Burying a charged side chain costs it its water, so a binder needs to offer something in return. That was the problem at this site on an HTH gntR-type domain-containing protein from Streptomycetaceae, where acidic and basic residues lay among exposed loop backbone and a few hydrophobic groups.

Target sequence: MNIDRSVPVWPQVADELRRRLDAGRYAAGERFPGTVDIAAEFKVSQSTAQKAVVALRKEGLLYTVLGQGSFVAEK

Starting antibody Fv: VH: QVQLVQSGAEVKKPGASVKVSCKAFGYTFTSYDIHWVRQAPGQGLEWVGWINPFNGVSNYAQKFQGRVTMTRDTSISTAYMELSRLRSDDTAVYYCARLALPGYSFDIWGQGTMVTVSS VL: DIQMTQSPSSVSASVGDRVTIACRASESIFSALNWYQQRPGKAPQLLIYAASNLQSGVPSRFSGSGSGTDFTLTINSLQPEDFATYYCQQNDAKPFTFGGGTKLEIK

Predicted complex (target, then binder):
């Protein structure tokens, strides 16, 4: 992952996560990484990871189950 | 500690079915997806499919679609893989593996279950 | 399906040597590449995830590099316990696929 830290980072994280969803890494109903997992992998802050996840959820790509985390939406 | 323990070796005839179990210890079973990977004798690793133990959703590699079923019993923290209409080229060690969300990698593996299909 | 090609298929080396193992994907998998070690008669064990991240508990003599289609696992200063088979695995797209393996043997 090649992040340009001279510009806002969270959209770049979101773009890579979108690409992974489009590539077929995840299937509908499959568990998706949470903000802690994303922050650790991408070496970004949890607030950056959260902004990226929130964006994907607002786009309808992910949904949350209370106490269980994020999951890949149908379609 | 954290581990996956699989059922014992099986010897089957062509046309039969086999059901392999994978019991989780030391972690919350429903919090991690379980993937199944097989290895024919002297060969490499082949991904079979996965199950989400929380909601029971599963998907299989196309090669196994129609012959494999993955289920789980959350009350005993156990995942199952059933492979039907066995043929000799299904002879392999079958592994279950836990999916770790960082890197989407298999961080804990069961010890493997040898399934031998012979006429 | 994404094909993963490992080279060499086997290598003979001595304790203390540095060994590199190559893995190539048939199309870009970005950094979606994991490395596993399998000792004879044992299940695989995770070494490296996301091309270059060392799994917890794995000795620092192991390292991974690469992105796109070309990846390398490096083992510095081989130890007796490192003689095993090594597999790369892509997880950019299902079905997840593995390289054919590289058997590391004592010389």
């Amino acid at each position: 992952m090649n992040i340009d830290r001279s510009v806002p980072v969270w959209p770049q994280v979101a773009d890579e996560l979108r690409r992974r969803l489009d590539a077929g890494r995840y299937a509908a109903g499959e568990r998706f990484p949470g903000t802690v997992d994303i922050a650790a992998e991408f070496k970004v802050s949890q607030s950056t990871a959260q902004k990226a996840v929130v964006a994907l959820r607002k786009e309808g790509l992910l949904y949350t189950v209370l106490g269980q985390g994020s999951f890949v939406a149908e379609k | 500690q954290v581990q996956l323990v699989q059922s014992g070796a099986e010897v089957k005839k062509p046309g039969a079915s086999v059901k392999v179990s994978c019991k989780a210890f030391g972690y919350t079973f429903t919090s991690y997806d379980i993937h199944w990977v097989r290895q024919a004798p002297g060969q490499g690793l082949e991904w079979v499919g996965w199950i989400n133990p929380f909601n029971g959703v599963s998907n299989y590699a196309q090669k196994f679609q129609g012959r494999v079923t993955m289920t789980r019993d959350t009350s005993i923290s156990t995942a199952y893989m059933e492979l039907s209409r066995l043929r000799s080229d299904d002879t392999a060690v079958y592994y279950c593996a836990r999916l770790a969300l960082p890197g989407y990698s298999f961080d804990i593996w069961g010890q493997g279950t040898m399934v031998t299909v012979s006429s | 399906d994404i094909q993963m090609t490992q080279s060499p298929s086997s290598v003979s080396a001595s304790v203390g040597d540095r060994v590199t193992i190559a893995c190539r994907a048939s199309e870009s998998i970005f950094s979606a590449l994991n490395w596993y070690q399998q000792r004879p008669g044992k299940a695989p064990q995770l070494l490296i995830y996301a091309a270059s991240n060392l799994q917890s508990g794995v000795p620092s003599r192991f390292s991974g590099s690469g992105s796109g289609t070309d990846f390398t696992l490096t083992i510095n200063s081989l130890q007796p316990e490192d003689f095993a088979t090594y597999y790369c695995q892509q997880n950019d797209a299902k079905p997840f696929t593995f390289g054919g393996g590289t058997k590391l043997e004592i010389k």

None of these antibodies was made or assayed, and all structures and binding effects were computed. Numbering runs sequentially along each chain, with binder residues marked VH or VL. A script chose the replacements, applying them to the best design at the time, called the parent sequence.

## Variant 1: VL 91 and 94

VL Asn91 to Ser with VL Lys94 to Ser was expected to give a much weaker binder. In CDR-L3, Lys94 had formed a salt bridge with target Glu30 and hydrogen bonds to the backbone of target Gly24 and Arg25, while Asn91 only grazed that arginine. The variant could not be placed reliably on the target. Losing the charge pair was a plausible cost, but the replacements were not separated here.

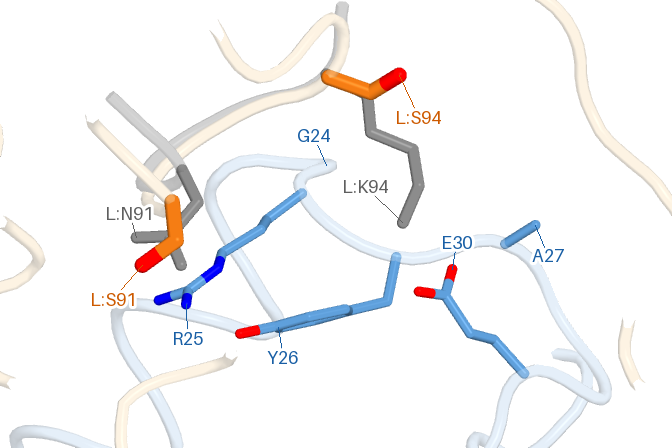
VL Asn91 to Ser and Lys94 to Ser near target Gly24, Arg25 and Glu30, with old side chains gray, new ones orange and target residues blue. Each close-up shows one of several predicted models, with close polar atoms joined by dashes; the discussion ignores those that don't recur across predictions.

## Variant 2: VL 30 and 96

Predicted affinity fell sharply with VL Phe30 to Leu and VL Phe96 to Asp. Phe30 had rested against target Arg19, and Phe96 had brushed target Arg25. No dependable binding geometry emerged. An aspartate near an arginine can look attractive, but this part of CDR-L3 often lies between VH and VL, where a buried charge may have been costly.

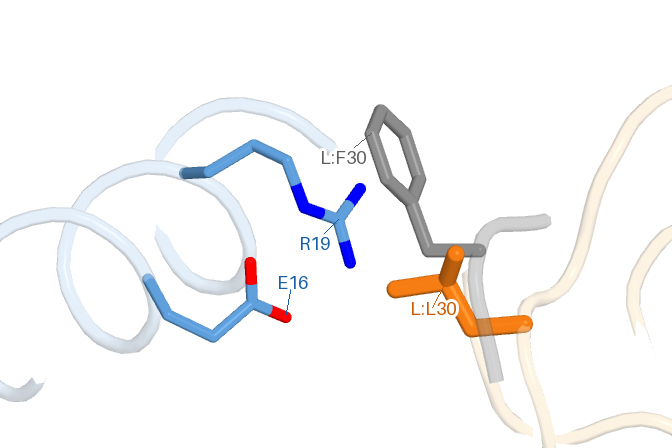
VL Phe30 to Leu beside target Glu16 and Arg19.

## Variant 3: VH 31

VH Ser31 to Gly was predicted to be neutral. This CDR-H1 position hydrogen-bonded to target Arg31 through its backbone, and glycine did the same, suggesting that the serine side chain added little. The parent sequence was retained.

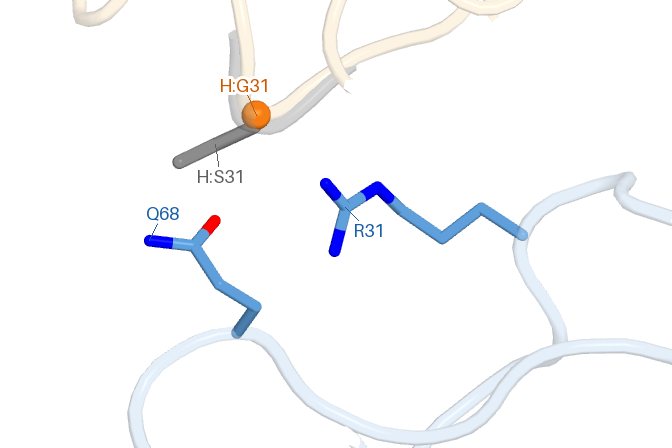
VH Ser31 to Gly beside target Arg31 and Gln68.

## Variant 4: VH 30 and 54

VH Thr30 to Ser and VH Phe54 to Leu left predicted affinity about the same and were not kept. Serine preserved the backbone hydrogen bond to target Arg31. In CDR-H2, phenylalanine had covered target Val65, Gln68 and Phe71, and leucine still reached Gln68 and Phe71. A smaller hydrophobic group apparently sufficed on this strand surface.

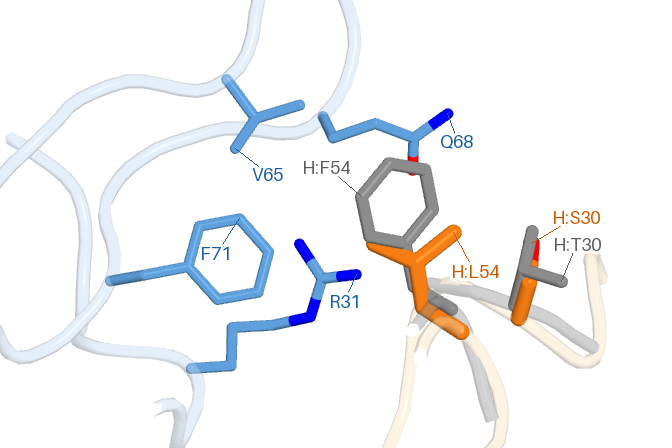
VH Thr30 to Ser and Phe54 to Leu with target Arg31, Val65, Gln68 and Phe71.

## Variant 5: VL 92 and 93

VL Asp92 to Phe plus VL Ala93 to Leu was expected to hurt. Asp92 had made a salt bridge with target Arg19 and a main-chain hydrogen bond with target Arg25, while Ala93 lightly touched target Ala23, Gly24 and Arg25. The variant's placement was uncertain, but lost charge and added bulk were both possible causes.

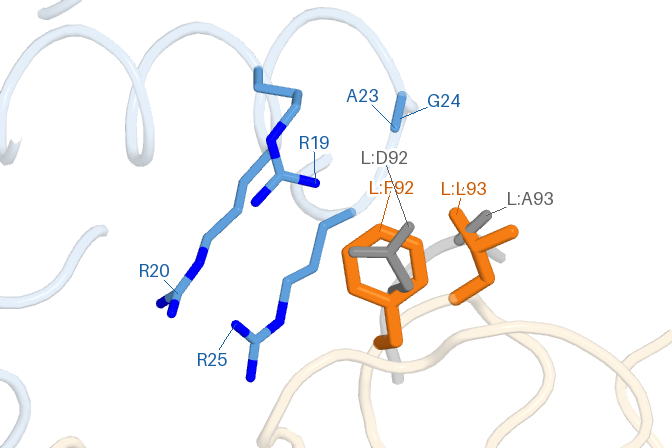
VL Asp92 to Phe and Ala93 to Leu near target Arg19, Ala23, Gly24 and Arg25.

## Variant 6: VH 103 and VL 94

The calculation strongly disfavored VH Gly103 to His combined with VL Lys94 to Asp. The backbone of Gly103, in CDR-H3, had hydrogen-bonded to target Arg25 and Glu41, a close approach that histidine might obstruct. Aspartate also put a negative charge where lysine had paired with target Glu30. With no reliable complex, crowding and repulsion remained inferences.

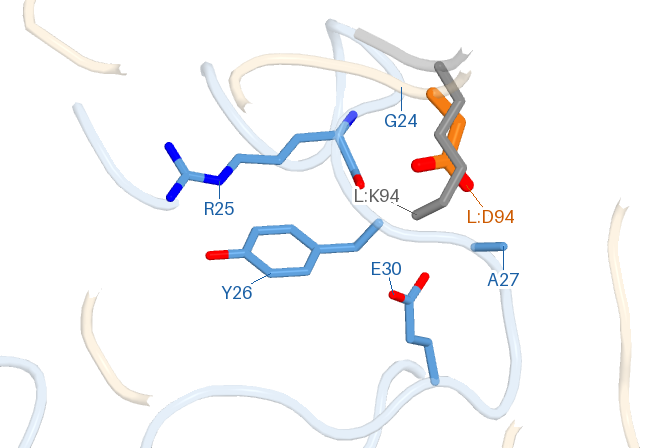
VL Lys94 to Asp, overlaid on the parent's pose, near target Gly24, Arg25 and Glu30.

## Variant 7: VL 92

VL Asp92 to Tyr alone was predicted to be deleterious. Tyrosine can hydrogen-bond, but it lacks the charge that had paired with target Arg19. Its own contacts could not be assigned, though the result suggested that the salt bridge was worth more than extra aromatic surface.

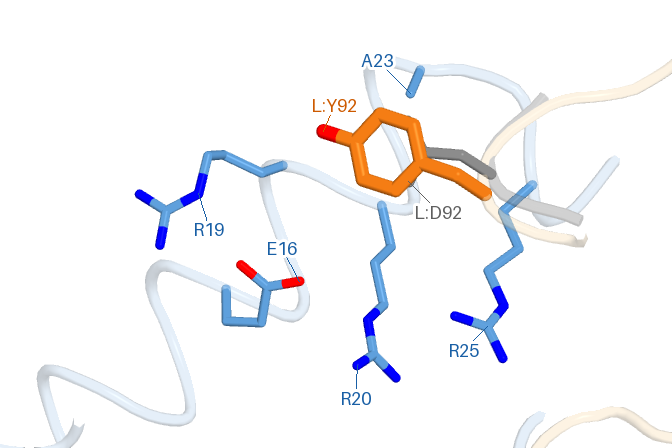
VL Asp92 to Tyr near target Arg19, Arg20 and Arg25.

## Variant 8: VL 91

On its own, VL Asn91 to Ser produced a large decrease in predicted affinity. Asparagine had made only marginal contact with target Arg25, and the serine variant had no well-defined placement, so the contacts did not explain the size of the loss. It did show that the first variant's outcome could not simply be blamed on losing VL Lys94.

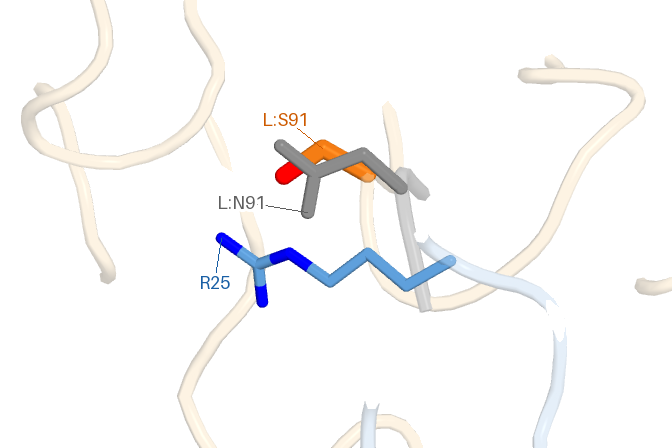
VL Asn91 to Ser beside target Arg25.

## Variant 9: VL 30

VL Phe30 to Pro was expected to give a stronger binder and entered the parent sequence. Proline lay against target Arg19 as phenylalanine had, while VH Tyr104 lost its hydrogen bond to the backbone of target Arg31. These contacts did not account for the gain. Proline restricts backbone motion, so it may have steadied CDR-L1 in a useful shape.

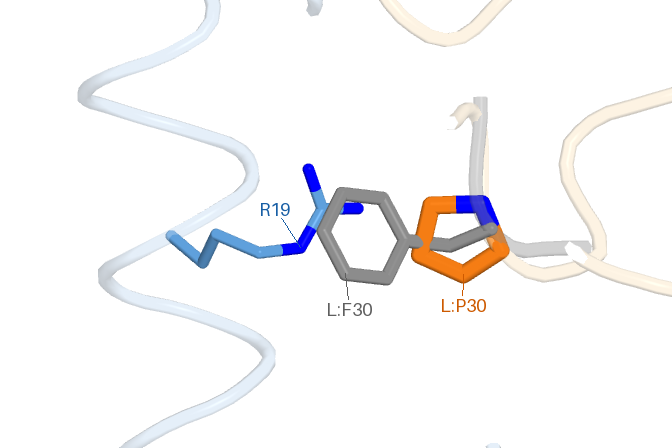
VL Phe30 to Pro beside target Arg19.

## Variant 10: VL 92 and 94

VL Asp92 to Phe and VL Lys94 to Arg were together predicted to be strongly deleterious. Phenylalanine met target Ala23, and arginine lay against target Ala27 while hydrogen-bonding to the backbone of target Gly24. However, the salt bridges to target Arg19 and Glu30 disappeared, as did these positions' bonds to the target Arg25 backbone. VL Pro30 also left target Arg19. A new hydrogen bond from VL Asn91 to target Arg25 evidently did not compensate, and keeping a positive charge at VL 94 had not preserved its pairing.

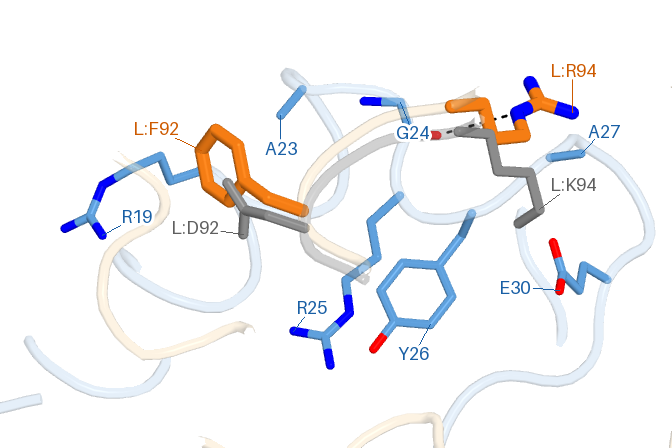
VL Asp92 to Phe and Lys94 to Arg with target Arg19, Ala23, Gly24, Ala27 and Glu30.

## Variant 11: VL 91 and 93

VL Asn91 to Ser with VL Ala93 to Leu was expected to hurt considerably. In the current parent sequence, the Asn91 backbone hydrogen-bonded to target Arg25, and Ala93 skimmed the same loop. No trustworthy complex was obtained. Since the serine had already been disfavored alone, this said little about leucine.

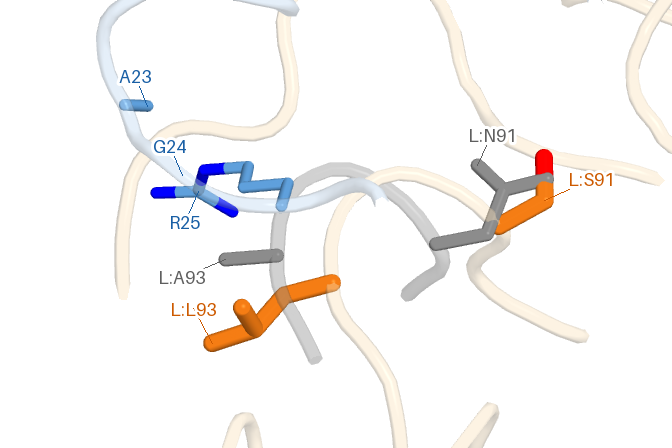
VL Asn91 to Ser and Ala93 to Leu beside target Ala23, Gly24 and Arg25.

## Variant 12: VL 91

VL Asn91 to Ser, now alone in the parent sequence carrying VL Pro30, again lowered predicted affinity greatly. The binding geometry was unresolved. Serine could in principle supply the same backbone bond to target Arg25, so the asparagine side chain probably did something more, perhaps supporting the shape of CDR-L3.

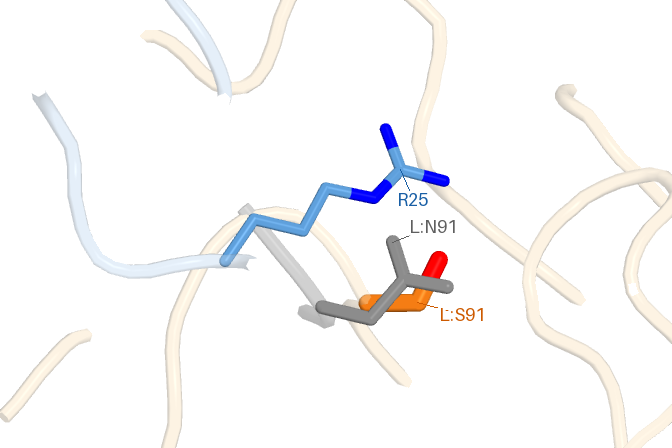
VL Asn91 to Ser with target Arg25.

## Variant 13: VL 30 and 93

VL Pro30 to Gln plus VL Ala93 to Trp was strongly disfavored by the calculation. Glutamine traded proline's packing for glancing contacts with target Met1, Glu16 and Arg19. Tryptophan pressed against target Ala23, but backbone hydrogen bonds were lost from VH Gly103 and VL Asp92 to target Arg25, and from VL Lys94 to target Gly24. The large ring may have wedged the loops apart, although removing proline could also have contributed.

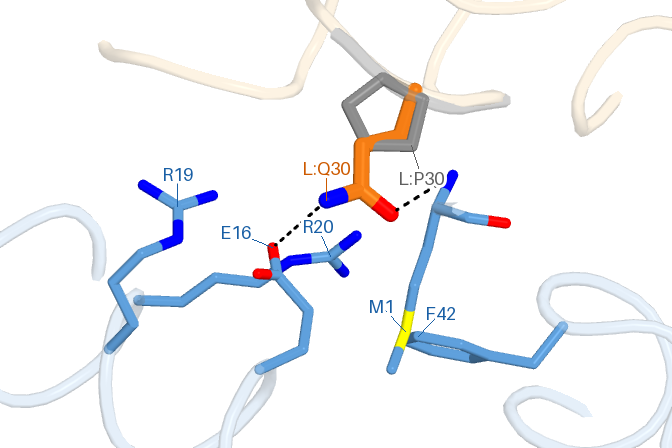
VL Pro30 to Gln, with the parent overlaid on the variant's pose, near target Met1, Glu16 and Arg19.

## Variant 14: VL 91 and 92

Combining VL Asn91 to Ser and VL Asp92 to Tyr was expected to yield a far weaker binder. The original residues had engaged target Arg25 and Arg19, and the variant found no convincing fit. Each replacement had been disfavored separately, and neither rescued the other.

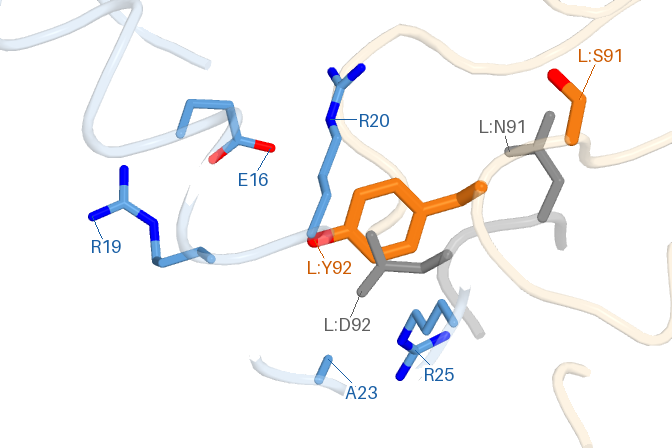
VL Asn91 to Ser and Asp92 to Tyr near target Arg19, Ala23 and Arg25.

## Variant 15: VH 104 and VL 32

With VH Tyr104 to Asn and VL Ala32 to Lys, predicted affinity decreased steeply. Tyrosine had lain against target Arg25 and Tyr26 and hydrogen-bonded to target Glu30, whereas alanine had no persistent contact. The new interface could not be modelled with confidence. Asparagine probably sacrificed the ring's packing, and lysine may have brought bulk and positive charge too near the target's arginines.

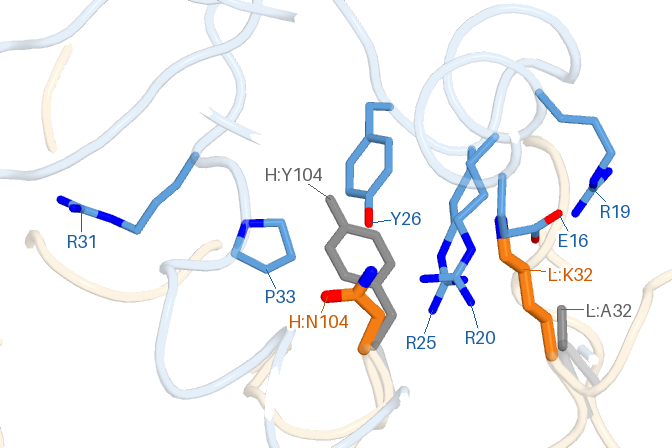
VH Tyr104 to Asn and VL Ala32 to Lys, overlaid on the parent's pose, near target Arg19, Arg25 and Tyr26.

## Variant 16: VH 31 and 50

VH Ser31 to Gly with VH Trp50 to Asn was predicted to be beneficial, and both were carried forward. Glycine kept the backbone bond to target Arg31. Where tryptophan had leaned against target Glu30, asparagine hydrogen-bonded to it. VH Asn59 also gained a bond to that glutamate as VH Tyr104 lost its own. Elsewhere, VH Leu101 gained packing against target Phe32, and VL Asn91 added a hydrogen bond to target Arg25.

Amide donors plausibly suited the carboxylate better than a bulky indole. The glycine's earlier neutral result pointed toward VH Asn50 as the cause, though that comparison used a different parent sequence.

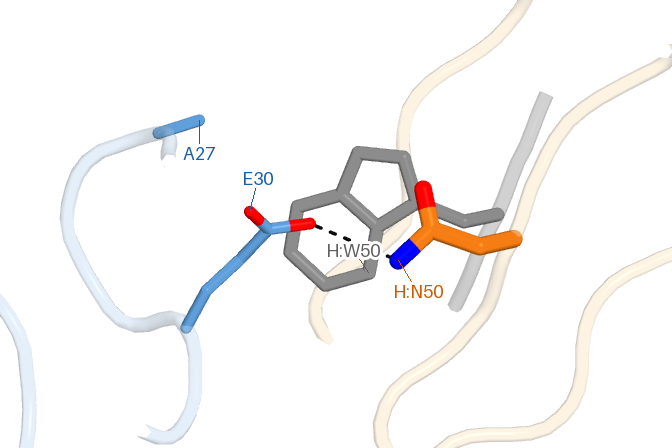
VH Trp50 to Asn beside target Ala27 and Glu30.

## Variant 17: VH 102 and VL 32

Predicted affinity increased with VH Pro102 to Leu and VL Ala32 to Ser, and both were kept. Proline had contacted target Asp37, while leucine extended along that helix to Ala40 and Glu41 as well. Serine turned alanine's faint contact with target Arg25 into a hydrogen bond. The added packing, the new hydroxyl or both apparently outweighed the lost backbone bond from VH Gly103 to target Glu41.

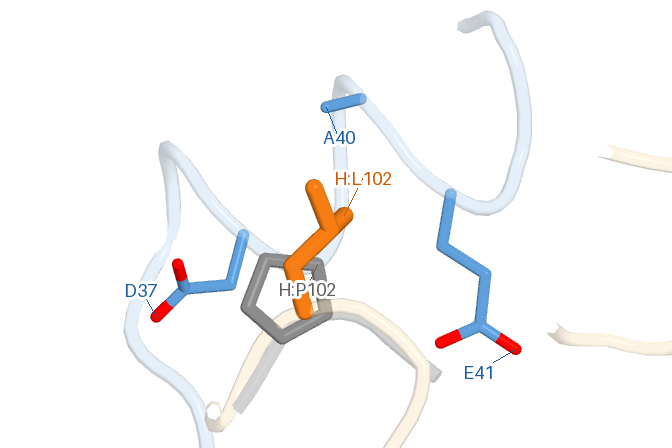
VH Pro102 to Leu beside target Asp37, Ala40 and Glu41.

## What the predictions favored

The best design carried VH Gly31, Asn50 and Leu102 with VL Pro30 and Ser32. It was expected to be a much stronger binder than the starting antibody, and its interface was modelled with confidence.

Final sequence: VH: QVQLVQSGAEVKKPGASVKVSCKAFGYTFTGYDIHWVRQAPGQGLEWVGNINPFNGVSNYAQKFQGRVTMTRDTSISTAYMELSRLRSDDTAVYYCARLALLGYSFDIWGQGTMVTVSS VL: DIQMTQSPSSVSASVGDRVTIACRASESIPSSLNWYQQRPGKAPQLLIYAASNLQSGVPSRFSGSGSGTDFTLTINSLQPEDFATYYCQQNDAKPFTFGGGTKLEIK

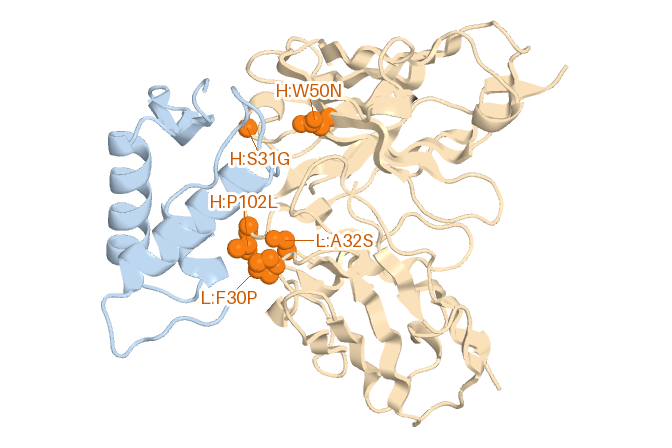
The final complex, with the target pale blue, the binder pale orange and side chains that differ from the start as orange spheres.

The predictions favored a polar CDR-L3 lying close to the target backbone at Gly24 and Arg25, with asparagine at VL 91, aspartate at VL 92 facing target Arg19, and lysine at VL 94 facing target Glu30. Proline was preferred at VL 30. The favored pairs of replacements supplied small polar partners for charged groups, VH Asn50 for target Glu30 and VL Ser32 for target Arg25.

Packing came mainly from VH Leu101 and Leu102 around target Pro33 and the Asp37 helix, and from VH Tyr104 against target Arg25 and Tyr26. VH 54 accepted phenylalanine or leucine, and VH 30 and 31, which bonded through their backbones, tolerated smaller residues.

The clearest things to avoid were serine at VL 91 and an aromatic residue at VL 92. Bulk at VL 93 or VH 103, acid at VL 94 or 96, lysine at VL 32 and loss of the VH Tyr104 ring were also disfavored by the calculation, though each was seen only alongside another replacement.